# Side-chain swaps in a minibinder against a Chloroflexota acyl-CoA thioesterase

The target is an acyl-CoA thioesterase from Chloroflexota.

Target sequence: MPENQFKFYAPVKVRYNETDLQGHVNFIHYYAYFDVGLIEYMEEIRYGYETMLAEGADFLYAESHCEYKSSAKWPEVLRIYTRVAHMGRRSLRFGFKVRAESDQRLIAVGHIAAVTADKDTFEVRPIPERMRQAVERYEGA

Starting minibinder sequence: MSKLSPFEFFLMLLIMNKGGVALEYLKEHGGEMSKEEVKEAKDFMRKNRNNMPKLTDEQYAELLAQLEKVEAAQ

This is the structural model for those sequences.
């Protein structure tokens, strides 16, 4: 089953201003959808992004990839399946699958490789222990 | 498209609400953007201000100012 690795998705409604005259979503907005998935995933595992910032940490994105399988259109609702696929001492890889809610059409597959850093100096640091524990508990490490 | 250009990566940082990181990215990599890409980045920021709600007005102003510096250096 394609979603066996994913325990979570966030819903996103495509907005008209995210599309061209043909109704197709511009590529950059898929990264906005990934951000929605990432932020809501953190709430789902009970270690919210605001908690990360309060602990003095943030993500630096080192690399990303998005493979487009079909086009999303207005006014579709999308499911942004999100997980942490890999976790090191100072890095995480977020994995994403995007499906249209109405017909489960695969729209995109992607990932974001992130390192954790001091939110003010951008020096790389270990993943906050509370975040590590939350991810491990949720993903079944 | 497997890798984002410096221009596209900058736009990604903006849309993912990484204003502080985006500013440092411009300082380090802004020179890798063409004149046309810098102009397009400014237009993107103006048109998408409301799609970047976590970007503070101070960060927004700093980002525009840095783009002007990059443009002037070309």
């Amino acid at each position: 089953m394609p979603e066996n690795q994913f325990k979570f998705y966030a819903p996103v409604k495509v907005r008209y201003n995210e599309t061209d005259l043909q109704g197709h979503v511009n590529f950059i907005h898929y990264y906005a959808y990934f951000d929605v998935g990432l932020i809501e995933y953190m709430e789902e595992i009970r270690y919210g992004y605001e908690t990360m910032l309060a602990e003095g940490a943030d993500f630096l994105y080192a690399e990303s990839h998005c493979e487009y399988k079909s086009s999303a259109k207005w006014p579709e609702v999308l499911r942004i399946y999100t997980r942490v696929a890999h976790m090191g001492r100072r890095s995480l890889r977020f994995g994403f699958k995007v499906r249209a809610e109405s017909d489960q059409r695969l729209i995109a597959v992607g990932h974001i490789a992130a390192v954790t850093a001091d939110k003010d100096t951008f020096e790389v640091r270990p993943i906050p222990e509370r975040m590590r524990q939350a991810v491990e508990r949720y993903e079944g490490a | 498209m497997s890798k984002l250009s410096p221009f596209e990566f900058f736009l990604m940082l903006l849309i993912m609400n990484k204003g502080g990181v985006a500013l440092e990215y411009l300082k380090e990599h802004g020179g890798e953007m063409s004149k046309e890409e810098v102009k397009e980045a400014k237009d993107f920021m103006r048109k998408n201000r409301n799609n970047m709600p976590k970007l503070t007005d101070e960060q927004y102003a700093e980002l525009l100012a840095q783009l002007e510096k990059v443009e002037a250096a070309q």

All structures and binding effects described here are computed predictions, not measurements.

## I15M

The swap I15M, in the binder's first helix, is predicted to strengthen binding over the starting design. Isoleucine rests against target Y31 and A32, while methionine keeps only A32. Elsewhere, binder M16 gains target F34 and binder V21 gains target F122. A flexible, unbranched side chain may let the neighbouring residues settle more closely. This design becomes the running best.

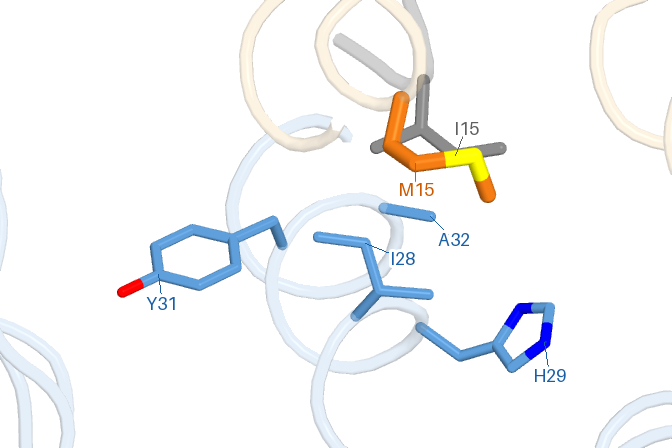
I15M beside target I28, H29, Y31 and A32, with the old side chain in gray, the new one in orange and target residues in blue. Throughout, dashed lines are the polar contacts of just the one model drawn; the discussion ignores those that don't recur across predictions.

## F9W and E24K

With F9W in the first helix and E24K in the second, predicted affinity rises. Phenylalanine lies against target strand residues Y61 and A62, and the larger tryptophan extends to E63 as well. Binder position 24 touches target F122 both before and after, and binder M15 picks up target I28. Wider coverage of the strand is a plausible cause, but neither swap is tested alone. Both are carried forward.

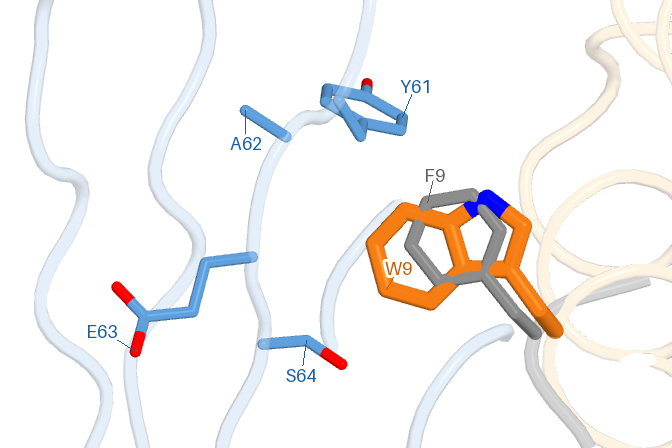
F9W with target Y61, A62, E63 and S64.

## L11W

L11W, in the first helix, sharply reduces predicted binding. Leucine makes a nonpolar contact with target I28, but the tryptophan design cannot be placed reliably on the target, so its contacts are unknown. The space beside I28 may be too tight for a double ring. The running best keeps L11.

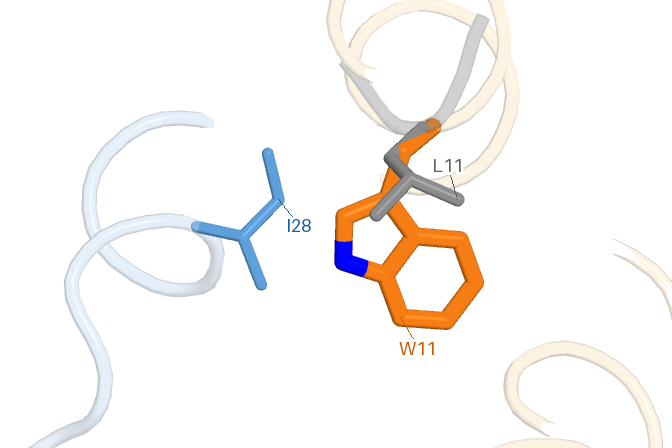
L11W next to target I28.

## M15Y

Predicted affinity falls steeply with M15Y. In the running best, this first-helix methionine lies against target I28, Y31 and A32. No dependable bound arrangement emerges with tyrosine. A rigid ring with a polar tip probably fits this helical patch less well than either methionine or isoleucine, and M15 stays.

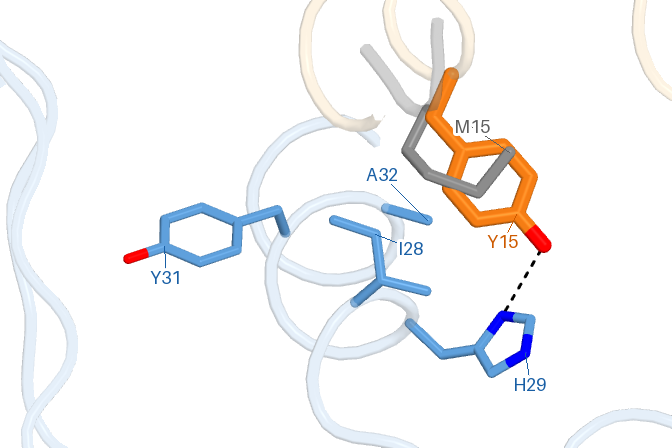
M15Y among target I28, H29, Y31 and A32.

## M12Y

M12Y, one helical turn earlier, is predicted to weaken binding greatly. Methionine touches the rings of target Y31 and Y61, bridging a helix and a strand. With tyrosine, the binder's position becomes uncertain. One reading is that a slender chain fits between these rings where another ring would crowd them. The swap is dropped.

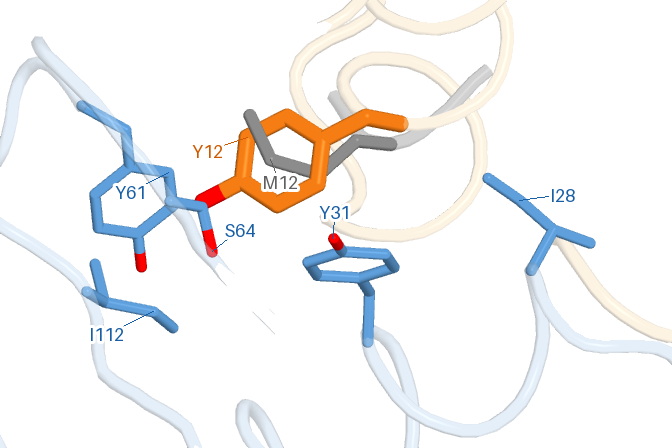
M12Y with target I28, Y31, Y61, S64 and I112.

## K24R

K24R, in the second helix, leaves predicted binding essentially unchanged. Lysine and arginine both lean on target F122. Each offers a hydrocarbon stalk ending in a positive charge, which may make them interchangeable here. The running best retains K24.

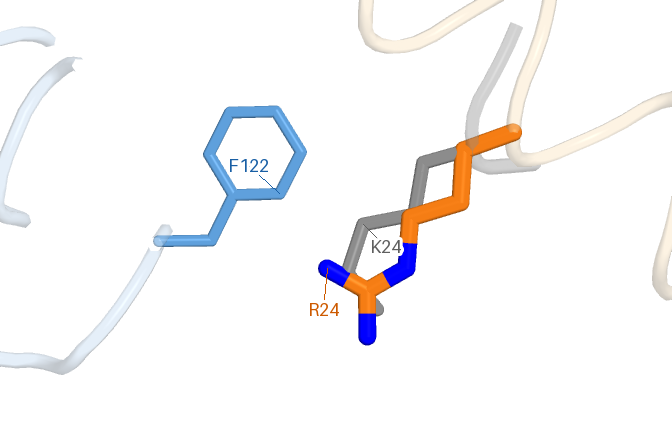
K24R beside target F122.

## L4F

The swap L4F, in the loop before the first helix, brings a large fall in predicted affinity. Leucine sits against target Y31, whereas the phenylalanine design gives no trustworthy complex to inspect. Aromatic rings can pack well together, but they need room and a suitable angle, which this spot may not offer. L4 is kept.

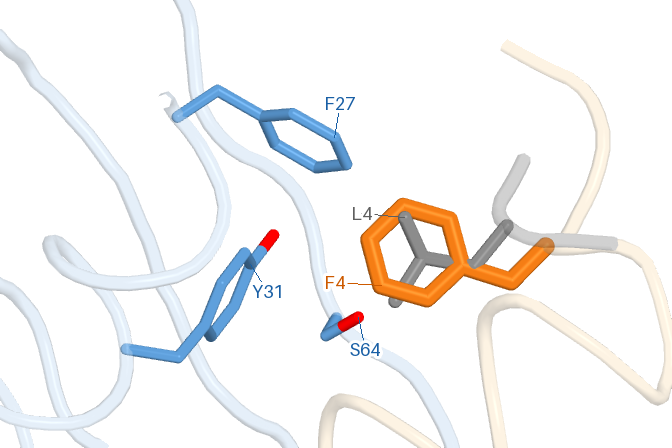
L4F near target F27, Y31 and S64.

## M12V and N51Q

Predicted binding is reduced when M12V in the first helix is paired with N51Q in the third. Valine keeps target Y31 but exchanges Y61 for I28. Binder M15 loses target I28, Y31 and A32, although binder W9 gains target S64. At binder position 51, a hydrogen bond to target R15 gives way to glancing contact with target N17 and H29. The disturbed packing, the missing bond or both could be responsible. Neither swap is kept.

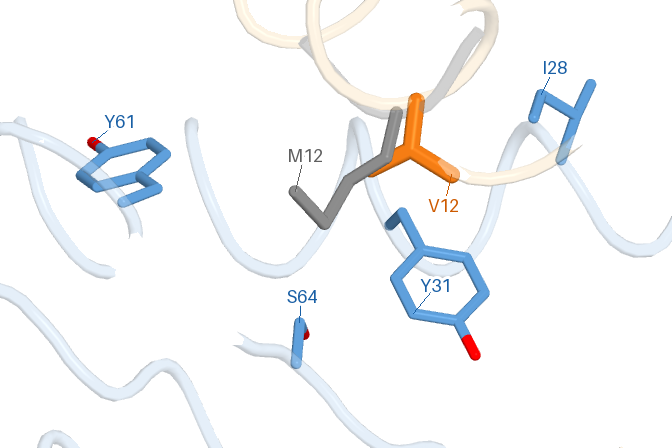
M12V with target I28, Y31, Y61 and S64.

## M12Q

With M12Q alone, predicted affinity falls far below that of the running best. Glutamine still touches target Y31 and forms a hydrogen bond to target S64, but gives up Y61. Binder W9 gains target S64, and binder K18 bonds to the backbone of target F59. Meanwhile, binder M15 loses target Y31 and binder M16 loses target F34. The new hydrogen bonds apparently cannot repay the lost nonpolar packing, so M12 remains.

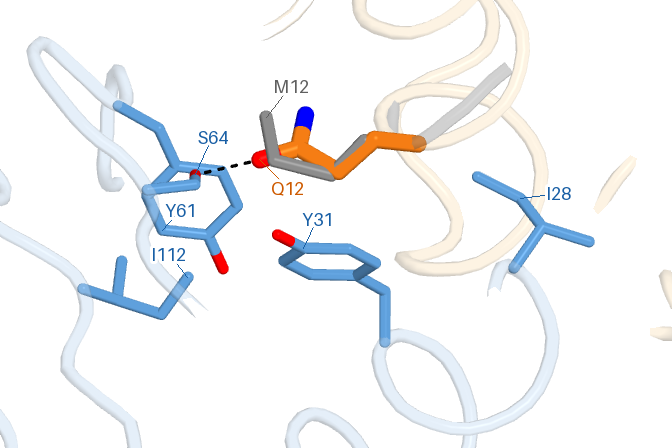
M12Q among target I28, Y31, Y61, S64 and I112.

## K18Q and N48H

Together, K18Q in the loop after the first helix and N48H in the third helix are predicted to weaken binding. Lysine forms a salt bridge with target D58, donates a hydrogen bond to Y49 and lies along Y61. Neutral glutamine keeps only the Y61 contact. Binder N48 merely grazes target H29, while histidine rests on target N17 and H29, and binder N51 gains a hydrogen bond to target E18. Losing the lysine's polar partners probably outweighs these gains, though the pairing leaves that unproven. Both swaps are set aside.

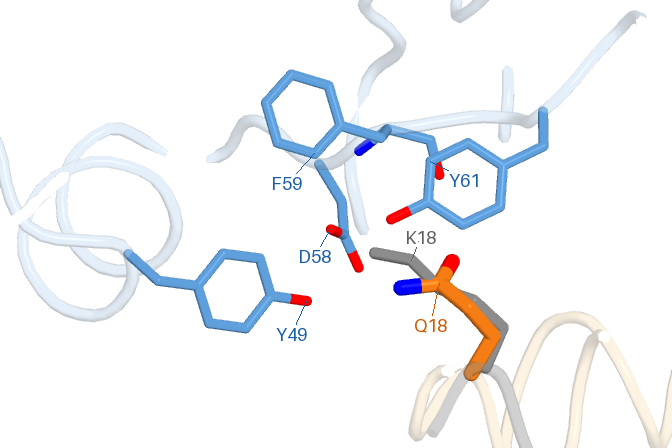
K18Q with target Y49, D58, F59 and Y61.

## M16K and V21T

Combining M16K in the first helix with V21T in the second greatly reduces predicted binding. Binder M16 nestles among target Y31, F34, D35, Y61 and I112, and binder V21 touches target F122. The new design has no reliable placement. Burying a charge in a mostly nonpolar pocket is the likelier problem, even with D35 nearby, but the threonine's share cannot be separated out. The running best is unchanged.

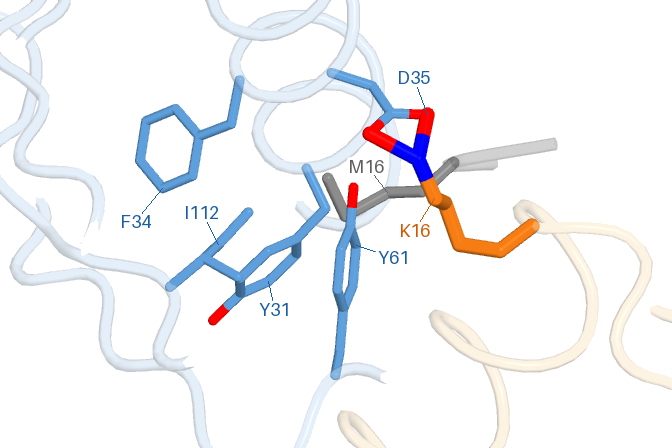
M16K among target Y31, F34, D35, Y61 and I112.

## K54R

Predicted affinity rises sharply with K54R, in the loop after the third helix. Lysine only brushes target E50, whereas arginine forms a salt bridge with target D35 and lies against I39. Binder K18 also gains a hydrogen bond to the backbone of target F59. Since the charge is the same, the benefit likely comes from arginine's longer reach and its broad guanidinium group, which pairs well with a carboxylate. This design is the new running best.

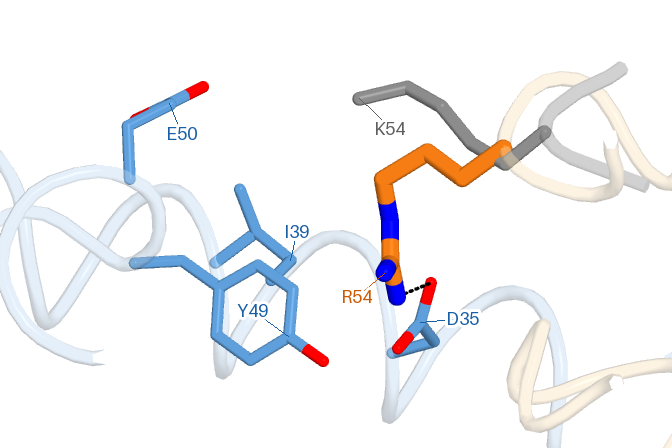
K54R with target D35, I39, Y49 and E50.

## N51I

N51I, in the third helix, is predicted to weaken binding. Asparagine makes a hydrogen bond to target R15, which the isoleucine side chain cannot do, and isoleucine only skims target H29. Binder M15 also trades target I28 for H29. A polar contact seems to be lost with little packing in return, and N51 is retained.

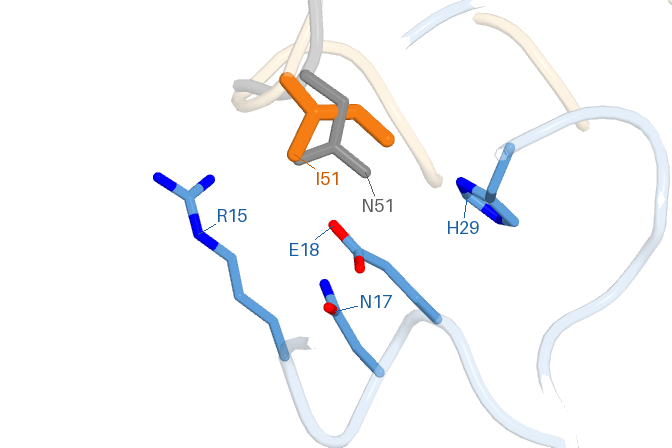
N51I near target R15, N17, E18 and H29.

## R54N

With R54N, predicted binding is much reduced. The loop arginine's salt bridge to target D35 and its contact with I39 disappear, and asparagine finds no lasting partner. Binder M15 also loses target I28, and binder K18 loses its bond to the backbone of target F59. A short, neutral side chain appears to lack both the reach and the charge this site calls for. R54 stays.

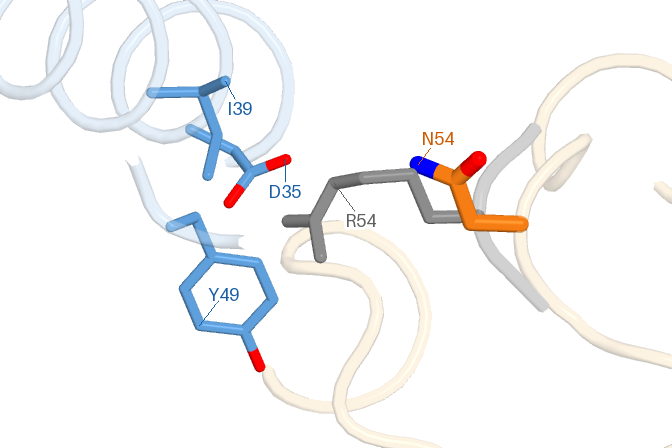
R54N with target D35, I39 and Y49.

## L13V and R54Y

Pairing L13V in the first helix with R54Y in the loop makes predicted affinity fall steeply. Binder L13 has only a marginal contact with target Y61, while binder R54 engages target D35 and I39. The resulting complex is too uncertain to show new contacts. Loss of the salt bridge would agree with R54N, although valine, which favors helices less than leucine does, may contribute. Neither swap is carried forward.

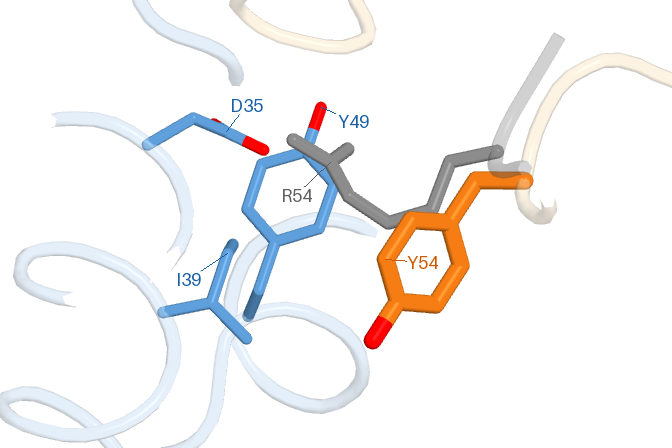
R54Y beside target D35, I39 and Y49.

## V21A

V21A, in the second helix, improves predicted binding. Valine rests on target F122, and the smaller alanine scarcely reaches it. The contacts do not explain the gain. Alanine's strong preference for helices is one possible reason. This design becomes the running best.

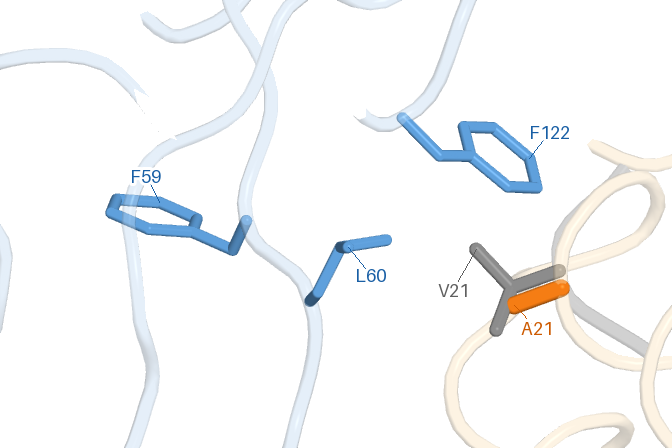
V21A with target F59, L60 and F122.

## The design with F9W, I15M, V21A, E24K and K54R

The best design overall carries these five swaps. Its predicted binding is far stronger than that of the start, and its interface is modelled with confidence.

Final sequence: MSKLSPFEWFLMLLMMNKGGAALKYLKEHGGEMSKEEVKEAKDFMRKNRNNMPRLTDEQYAELLAQLEKVEAAQ

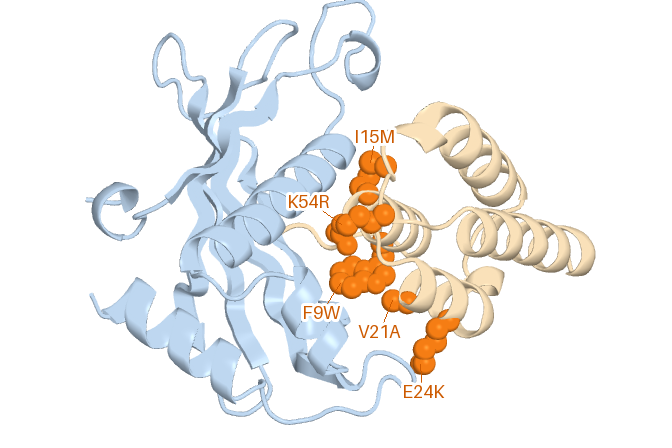
The whole final complex, with the target in pale blue, the binder in pale orange and the side chains that differ from the start as orange spheres.

## What this target wants from a binder

The predictions favor a nonpolar, non-aromatic core over target I28, Y31 and A32, extending to F34, Y61 and I112. The binder supplies it with leucines at 4 and 11 and flexible methionines at 12, 15 and 16. A large ring is accommodated at binder position 9, along target Y61 to E63, although the predicted gain from F9W cannot be separated from E24K.

Around this core, the predictions favor positive side chains that reach the target's acids: binder K18 for target D58 and, most clearly, arginine at binder position 54 for target D35. Asparagine is preferred to isoleucine at binder position 51, though its bond to target R15 is not among the final design's main contacts. Near target F122, lysine and arginine serve about equally at binder position 24, and alanine is preferred to valine at 21.

The predictions argue against aromatic rings at binder positions 4, 11, 12 and 15, glutamine at 12 and a short neutral residue at 54. Less certainly, because the evidence comes from paired swaps, they also argue against shortening M12, placing a charge at 16 and removing the charge at 18.